Designing a minibinder against adenosylmethionine-8-amino-7-oxononanoate aminotransferase

The target is adenosylmethionine-8-amino-7-oxononanoate aminotransferase from Mycobacteriales.

Target sequence: MLRQAEVVVGRQIQFGADRRARVRGIEAGLREGLEPARSLPAVADVRVLGAIGVIEMAQPVDVPVATAAAMEHGIWLRPFRNLVYAMPPYICTQEEIGRITSAMVAVARALT

Starting binder: RSYSSYDTVEVDGRRFLNAVHSPEAYDAFFEALPDLDEALEALGEEGREEFVDVFIEQGREAAEAYLRRELAAR

The predicted pose of the binder on its target:
Amino acid sequence: MLRQAEVVVGRQIQFGADRRARVRGIEAGLREGLEPARSLPAVADVRVLGAIGVIEMAQPVDVPVATAAAMEHGIWLRPFRNLVYAMPPYICTQEEIGRITSAMVAVARALT
Amino acid sequence: RSYSSYDTVEVDGRRFLNAVHSPEAYDAFFEALPDLDEALEALGEEGREEFVDVFIEQGREAAEAYLRRELAAR
């Protein structure tokens, strides 16, 4: 019966506290970095929660165009339907989050 | 920067930061929803994965509606 237990043998306590702080930092970085996409006419919505950020396009994504734009930023992503989204690992640095969101905004611009 | 990189994808001999399909992102997602902890725990693992998919596809309001529907059915 370990529901809500503070202690998991051998590894969780230290990593768990660091995880929460990293998640809040990633969420903030995603919100800030994706904000420019909200002003693009081809974008229907932008949403962020935890380490998941989504740009919803108004039309289905042209995948070759989106992939090429992301790769110009050193980022690999695979759009799905009208979604350009990222699920970065929570150990990403703020610099890496900035590169990911810059790539996502560039993709949204390229899909206009 | 070994701990700052998570995963890369190689395309035509070049390496790119993989921005999708991080297993940790599922766990990190729920860390951002402490107010829903008990409800999401009650939903079970498959239900939590669907909650994330609904958020990605439809948004937070739709995901929370899914959660309410699933718990009401119990």
């Amino acid at each position: 019966m370990l529901r809500q237990a503070e202690v998991v043998v051998g590894r969780q306590i230290q990593f768990g506290a660091d995880r929460r702080a990293r998640v809040r930092g990633i969420e903030a970085g995603l919100r800030e970095g994706l904000e420019p996409a909200r002003s693009l006419p081809a974008v229907a919505d932008v949403r962020v929660l935890g380490a998941i950020g989504v740009i919803e396009m108004a039309q289905p994504v042209d995948v070759p165009v989106a992939t090429a734009a992301a790769m110009e930023h050193g980022i690999w992503l695979r759009p799905f339907r009208n979604l350009v989204y990222a699920m970065p690992p929570y150990i990403c640095t703020q610099e890496e989050i900035g590169r990911i969101t810059s790539a996502m905004v560039a993709v949204a611009r390229a899909l206009t | 920067r070994s701990y700052s990189s998570y995963d890369t994808v190689e395309v035509d001999g070049r390496r790119f930061l993989n921005a999708v399909h991080s297993p940790e992102a599922y766990d990190a997602f729920f860390e951002a929803l402490p107010d829903l902890d008990e409800a999401l725990e009650a939903l079970g693992e498959e239900g939590r994965e669907e909650f994330v998919d609904v958020f990605i596809e439809q948004g937070r309001e739709a995901a929370e509606a899914y959660l309410r529907r699933e718990l009401a059915a119990r």

All structures and outcomes below are predictions from a model, and none has been checked by experiment.

1. The first design puts valine in place of the binder's Ala32, which only grazes the target's Val23, Glu27, Leu49 and Gly50. Affinity is expected to stay about the same, so the starting binder remains the running best. The valine settles against the target's Val23, apparently too modest a gain to matter.

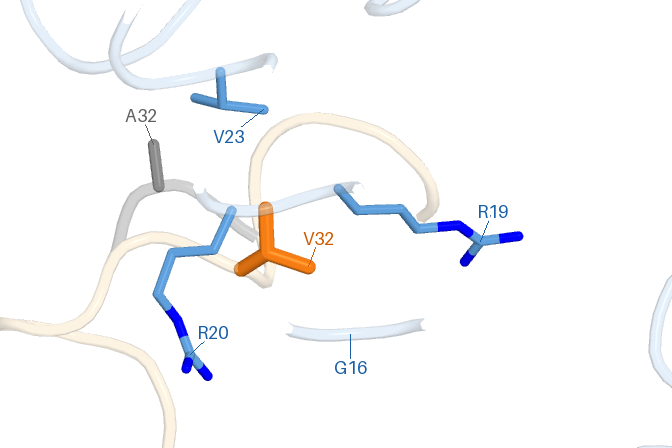
Valine in place of Ala32 near the target's Arg19, Arg20 and Val23, with the old binder laid onto the new pose, the old side chain gray, the new one orange and target residues blue. Here and below, any dashes link polar atoms that lie close in one sampled model; the text counts only contacts that most of the models share.

2. This design has arginine in place of the binder's Thr8, which has no steady contact, and methionine in place of Ala28, which touches the target's Val23. The pair is expected to enhance affinity and becomes the running best. Arg8 forms a salt bridge with the target's Glu96, while Met28 reaches Val23, Ile26, Ala51, Pro89 and Tyr90. A long, flexible, nonpolar side chain plausibly suits that hydrophobic patch, though either change could be responsible.

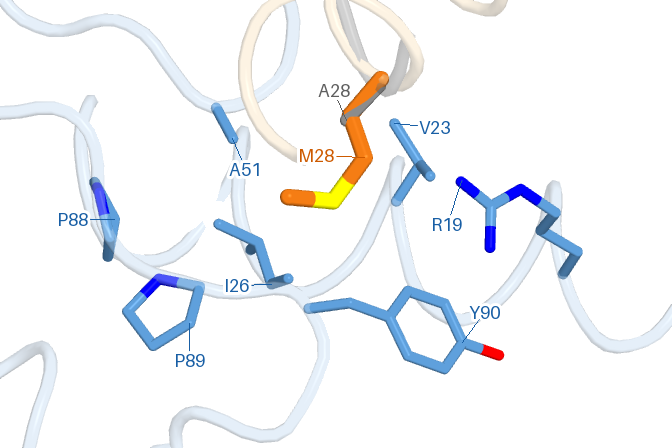
Methionine in place of Ala28, with the target's Val23, Ile26, Ala51, Pro89 and Tyr90.

3. Next comes alanine in place of the binder's Phe55, which lies against the target's Arg47, Val48, Leu49 and Ile52 and hydrogen-bonds to Arg47 through its backbone. The change is computed to be strongly unfavorable and is dropped. Alanine hardly reaches Arg47 and Leu49, and the hydrogen bond disappears. A methyl group probably leaves bare much of the surface that the ring covered.

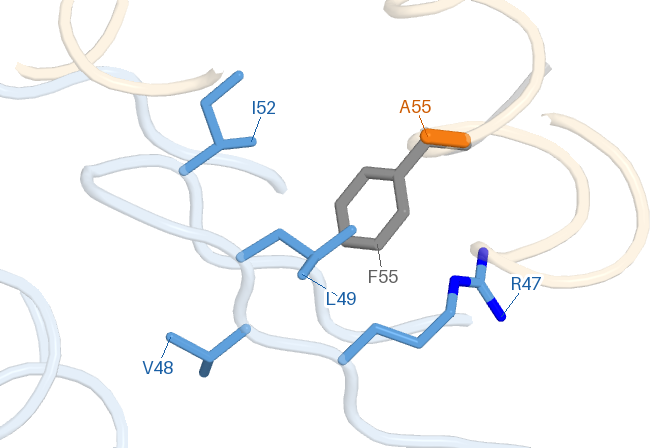
Alanine in place of Phe55, with the target's Arg47, Val48, Leu49 and Ile52.

4. Arginine goes in place of the binder's Glu57, which forms a salt bridge with the target's Arg81, touches Leu83 and makes a backbone hydrogen bond to Arg47. The computed effect is neutral, and the running best stands. Only the backbone bond survives, suggesting that the salt bridge contributes little.

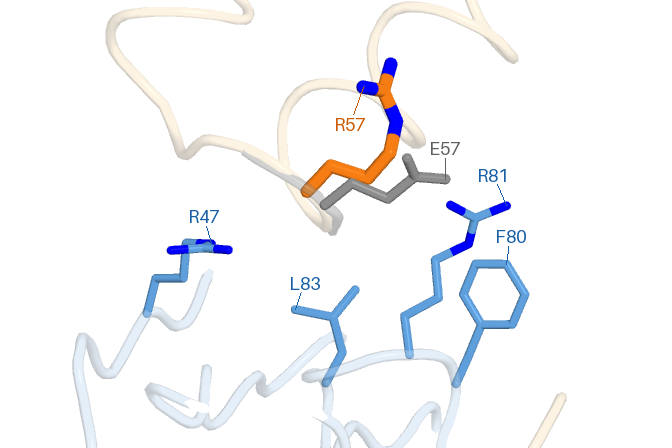
Arginine in place of Glu57, with the target's Arg47, Arg81 and Leu83.

5. Here alanine stands in place of the binder's Glu24, which rests on the target's Tyr90 and hydrogen-bonds to its backbone. This is expected to reduce affinity, so glutamate stays. Alanine scarcely meets Tyr90 and has no polar group to offer. The lost bond and packing are the likely cost, and a new salt bridge from the binder's Glu31 to the target's Arg20 does not compensate.

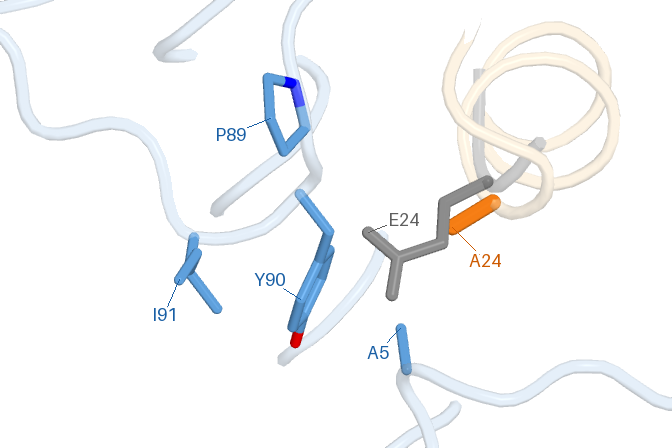
Alanine in place of Glu24, with the target's Pro89, Tyr90 and Ile91.

6. This design combines leucine in place of the binder's Ser22, isoleucine in place of Phe55 and methionine in place of Gly59. On the target, Ser22 touches Met87 and Pro89, Phe55 covers the patch around Leu49, and Gly59 brushes Arg47. A large reduction in affinity is expected, and the design is set aside. The model cannot place this binder with confidence, so there are no new contacts to interpret. Losing the ring is one suspect, given design 3.

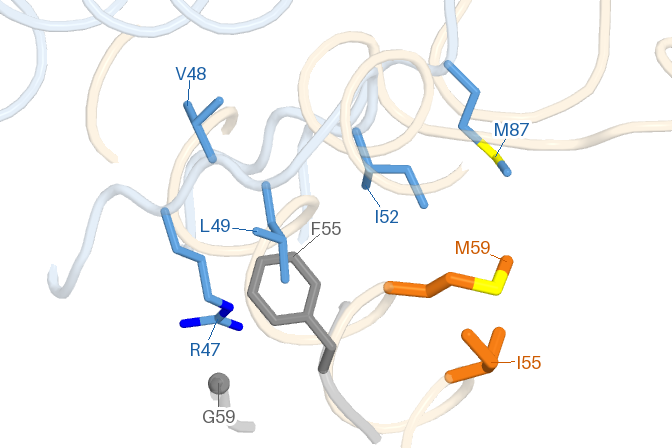
Isoleucine in place of Phe55 and methionine in place of Gly59, laid onto the earlier design's pose beside the target's Arg47, Leu49 and Ile52.

7. Valine is tried in place of the binder's Ile56, which contacts the target's Ile52, Val54 and Tyr85 and bonds to Arg47 through its backbone. Expected affinity is essentially unchanged, and isoleucine is kept. Valine gives up Tyr85 but retains the rest, so a slightly shorter branched side chain seems sufficient. The binder's Arg8 also loses its salt bridge, at no evident cost.

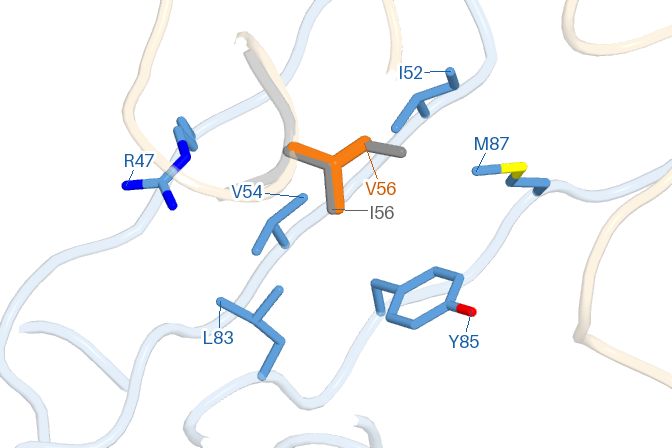
Valine in place of Ile56, with the target's Arg47, Ile52, Val54 and Tyr85.

8. The binder receives tyrosine in place of Phe29, isoleucine in place of Leu33 and methionine in place of Phe55. All the original residues touch the target's Leu49, and both phenylalanines also touch Ile52. The combination is computed to be unfavorable and is not kept. Ile33 and Met55 preserve their predecessors' contacts, but Tyr29 moves to the target's Ala51 and Tyr90, bonding to the backbone of Pro88 and Tyr90. The pose shifts, and the binder's Glu24 loses hold of Tyr90. The new hydroxyl may compete for that site, although no change is isolated.

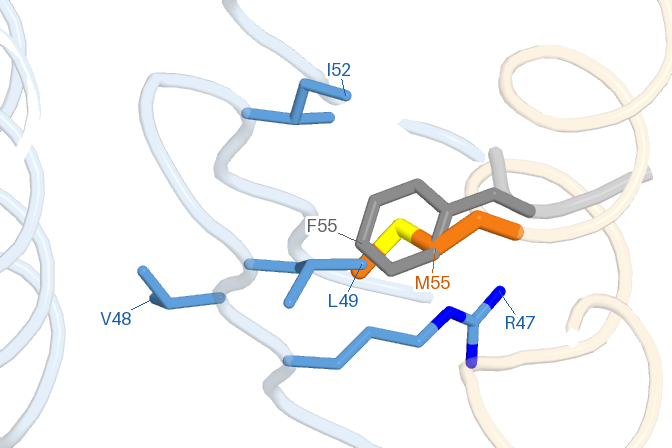
Methionine in place of Phe55, with the target's Arg47, Val48, Leu49 and Ile52.

9. Tryptophan goes in place of the binder's Ala19, which touches the target's Ile100 and pairs its backbone with Trp76 and Met87. The change is computed to be roughly neutral and is not adopted. The indole adds contacts with the target's Pro88, Pro89 and Cys92, but the backbone bond to Trp76 goes, and the binder's Leu17 leaves Glu96 and Ile100. Gains and losses may simply cancel.

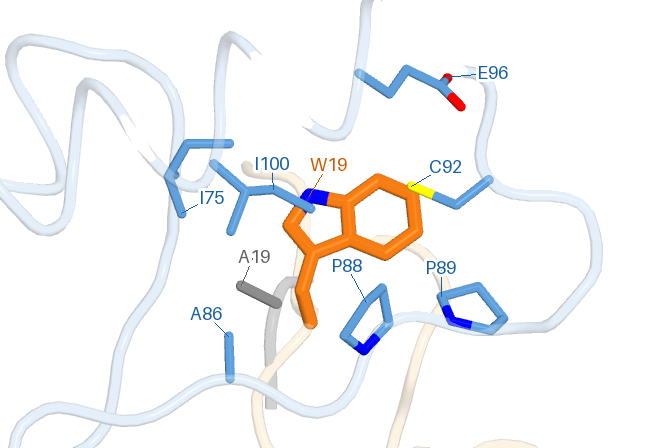
Tryptophan in place of Ala19, with the target's Pro88, Pro89, Cys92 and Ile100.

10. The same binder position now takes valine in place of Ala19, again starting from its backbone pairing and its contact with the target's Ile100. No appreciable change in affinity is expected, and alanine stays. Valine keeps the pairing and adds the target's Ile75, Leu77 and Ala86, while the binder's Arg8 and Leu17 lose Glu96. This site appears to accept nonpolar bulk without rewarding it.

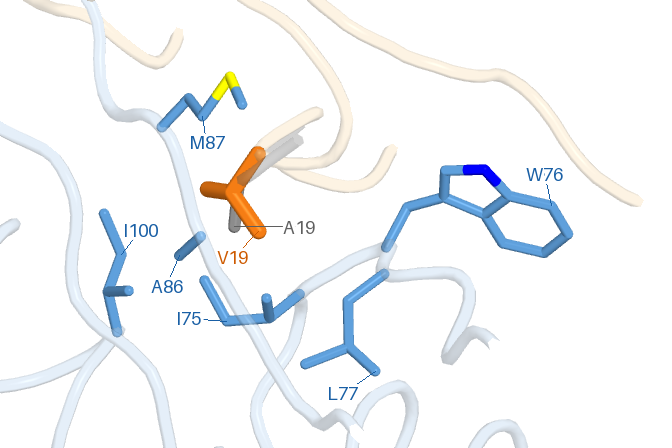
Valine in place of Ala19, with the target's Ile75, Leu77, Ala86 and Ile100.

11. This design has phenylalanine in place of the binder's Ser5, which lacks a steady contact, and alanine in place of Met28, which spans the target's patch from Val23 to Tyr90. Together they are expected to reduce affinity, leaving the running best as it is. Phe5 pairs its backbone with the target's Gly10 and Arg11 and touches Ile13, Pro89 and Ile91. Ala28 retains only Tyr90, and the binder's Glu24 loses its hydrogen bond. Read alongside design 2, this suggests that methionine matters, without proving it.

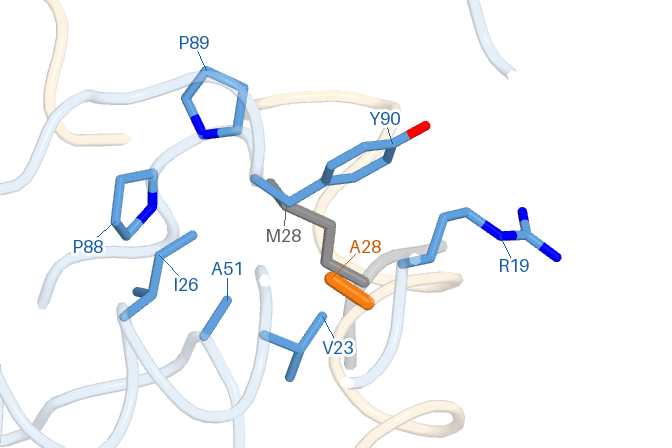
Alanine in place of Met28, with the target's Val23, Ile26, Ala51, Pro89 and Tyr90.

12. The binder changes are alanine in place of Val9, isoleucine in place of Val20 and methionine in place of Glu31. On the target, Val9 touches Trp76, Val20 touches Trp76, Leu77 and Arg78, and Glu31 forms a salt bridge with Arg19. The set is computed to make little difference and is not carried forward. Ala9 still reaches Trp76, Ile20 keeps only Arg78, and Met31 lies along Arg19 and Val23 with a backbone bond to Arg20. These new contacts may offset the lost ones.

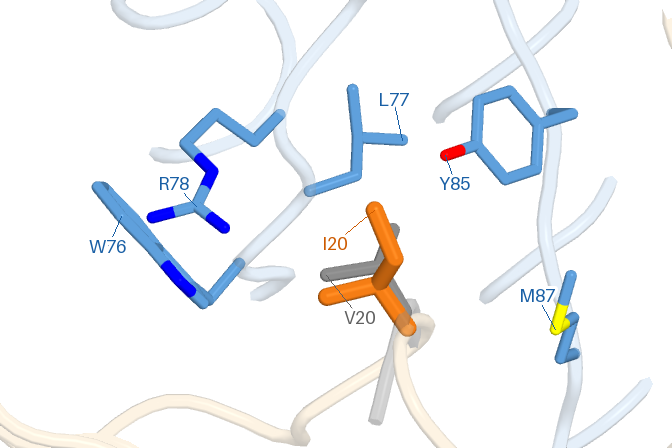
Isoleucine in place of Val20, with the target's Trp76, Leu77 and Arg78.

13. Next the binder carries phenylalanine in place of Ser22, tyrosine in place of Glu31 and leucine in place of Phe55. The original residues meet the target at Met87 and Pro89, at Arg19, and around Leu49, respectively. The design is computed to be strongly unfavorable and is discarded. In a shifted pose, Phe22 touches the target's Tyr85, Tyr31 meets Arg19, Arg20 and Val23, and Leu55 holds only Leu49. Poorer coverage at position 55 is a plausible cause, but bulk at position 22, shared with design 6, could also contribute.

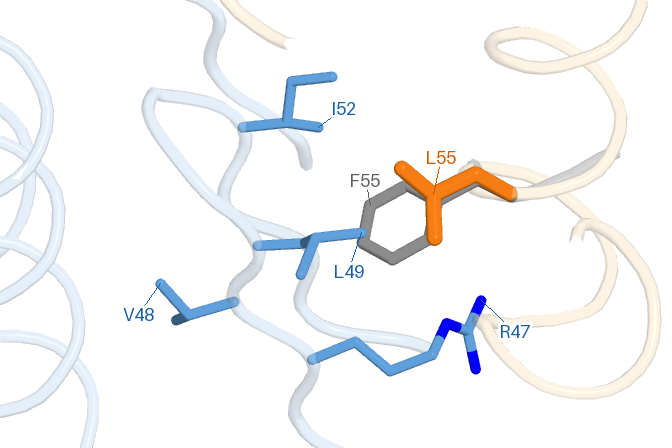
Leucine in place of Phe55, with the target's Arg47, Val48, Leu49 and Ile52.

14. This design uses alanine in place of the binder's Val20, glycine in place of Ala25 and arginine in place of Glu57. On the target, Val20 touches Trp76, Leu77 and Arg78, Ala25 touches Met87, and Glu57 pairs with Arg81. The combination is expected to enhance affinity, and all of it enters the running best. Ala20 gains a backbone hydrogen bond with Trp76 while still touching Leu77 and Arg78. Gly25 hardly meets Met87, and Arg57 keeps just its backbone bond to Arg47. Since arginine alone is neutral, the smaller residues may help by letting the backbones approach.

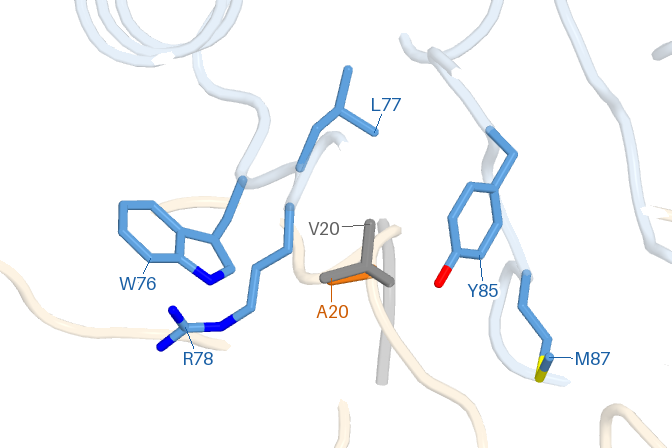
Alanine in place of Val20, with the target's Trp76, Leu77 and Arg78.

15. Glycine goes in place of the binder's Ala20, which bonds to the target's Trp76 and touches Leu77 and Arg78, and tyrosine goes in place of Arg48, which has no steady contact. Affinity is expected to fall sharply, so neither is kept. Gly20 retains the backbone bond but no packing, and Tyr48 makes no lasting contact. The binder's Ser22 also loses hydrogen bonds to the target's Met87 and Pro88. Glycine may make the loop too flexible, though an effect of tyrosine on the binder's fold cannot be excluded.

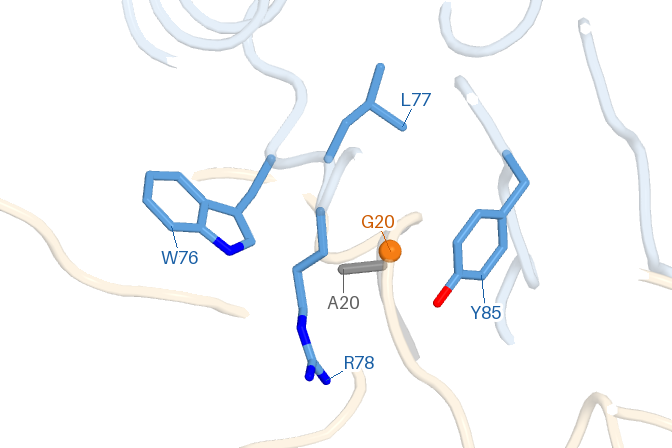
Glycine in place of Ala20, with the target's Trp76, Leu77 and Arg78.

16. Proline is tried in place of the binder's His21, a loop residue that only brushes the target's Met87. The change is computed to be favorable and gives a new running best. Pro21 nestles against the target's Arg78, Tyr85 and Met87. The pose shifts, with the binder's Ser2 bonding to the target's Gln14 and its Tyr3 engaging Ile13 and Phe15. Proline probably both supplies nonpolar surface and stiffens the loop.

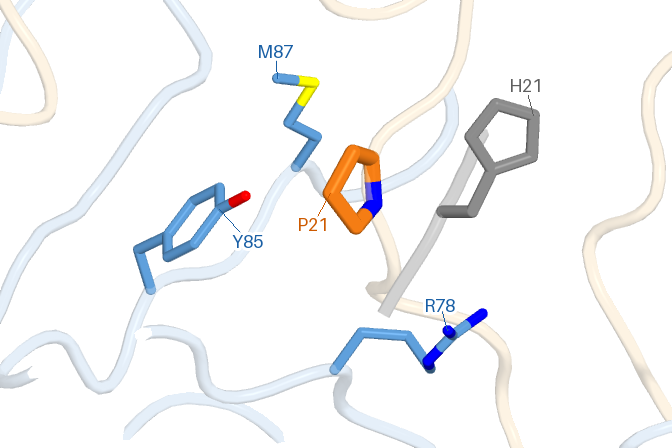
Proline in place of His21, with the target's Arg78, Tyr85 and Met87.

17. Isoleucine stands in place of the binder's Phe16, which covers the target's Met71, Gly74, Ile75 and Trp76. Affinity is expected to hold level, and phenylalanine is retained. Isoleucine keeps all these contacts except Ile75, so the site seems not to require an aromatic ring.

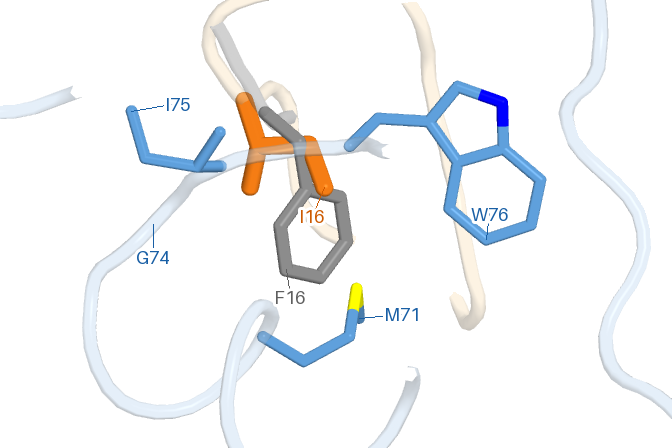
Isoleucine in place of Phe16, with the target's Met71, Gly74, Ile75 and Trp76.

18. Tyrosine goes in place of the binder's Glu24, which now touches the target's Phe15, Pro89 and Tyr90 and bonds to the Tyr90 backbone. The change is computed to be unfavorable and is dropped. Tyr24 merely grazes the target's Glu6, and the binder's Ser2 and Tyr3 lose contacts with Ile13, Gln14 and Phe15. As with alanine, the likely problem is losing glutamate's fit against Tyr90.

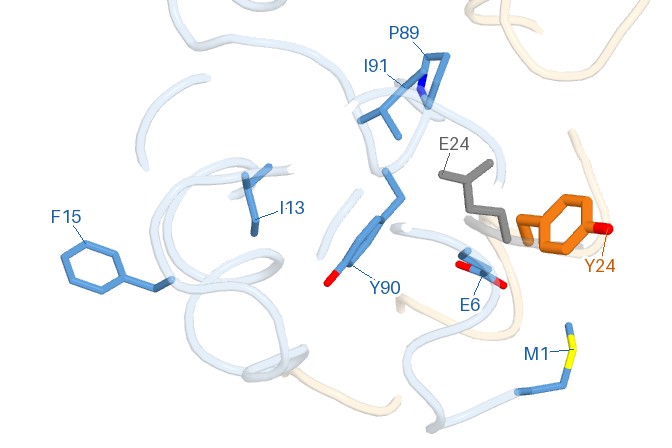
Tyrosine in place of Glu24, with the target's Glu6, Phe15, Pro89 and Tyr90.

The overall best is design 16, which differs from the start by Arg8, Ala20, Pro21, Gly25, Met28 and Arg57. Its interface is predicted with confidence, and its affinity is expected to be much enhanced over that of the starting binder.

Final binder: RSYSSYDRVEVDGRRFLNAAPSPEGYDMFFEALPDLDEALEALGEEGREEFVDVFIRQGREAAEAYLRRELAAR

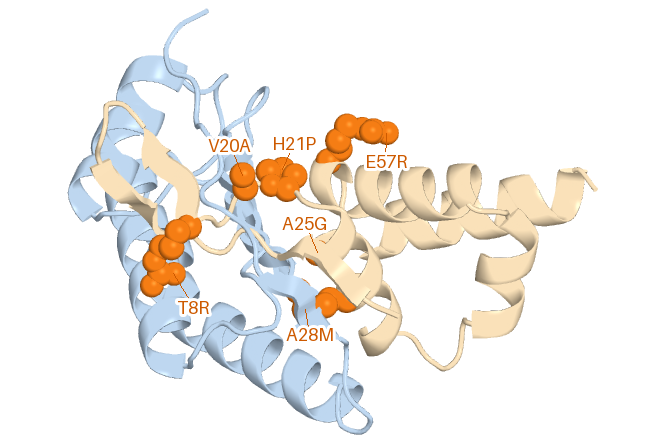
The whole final complex, with the target pale blue, the binder pale orange and the side chains that differ from the start shown as orange spheres.

The predictions favor a binder that combines backbone pairing with well-fitted nonpolar side chains. Binder residues 17, 19 and 20 pair with the target's backbone at Gly74, Trp76 and Met87, and residues 3 and 5 pair with Ile13 and Arg11. In the binder's central loop, the favored residues are alanine at position 20 and proline at 21, the latter against the target's Arg78, Tyr85 and Met87.

The predictions also favor phenylalanine at binder position 55, covering the target's Arg47 to Leu49 and Ile52, and glutamate at 24, bonding to the Tyr90 backbone. Methionine at 28 appears to suit the patch between the target's Val23 and Tyr90, although it is never tested alone. Binder positions 16, 19 and 56 accept other nonpolar residues, and the salt bridges from positions 8 and 57 look dispensable.

The clearest changes to avoid are alanine at binder position 55 and alanine or tyrosine at 24. Other replacements for Phe55, tyrosine at 29, bulky residues at 22 and glycine at 20 also deserve caution, though they are computed to be unfavorable only in combination with other changes.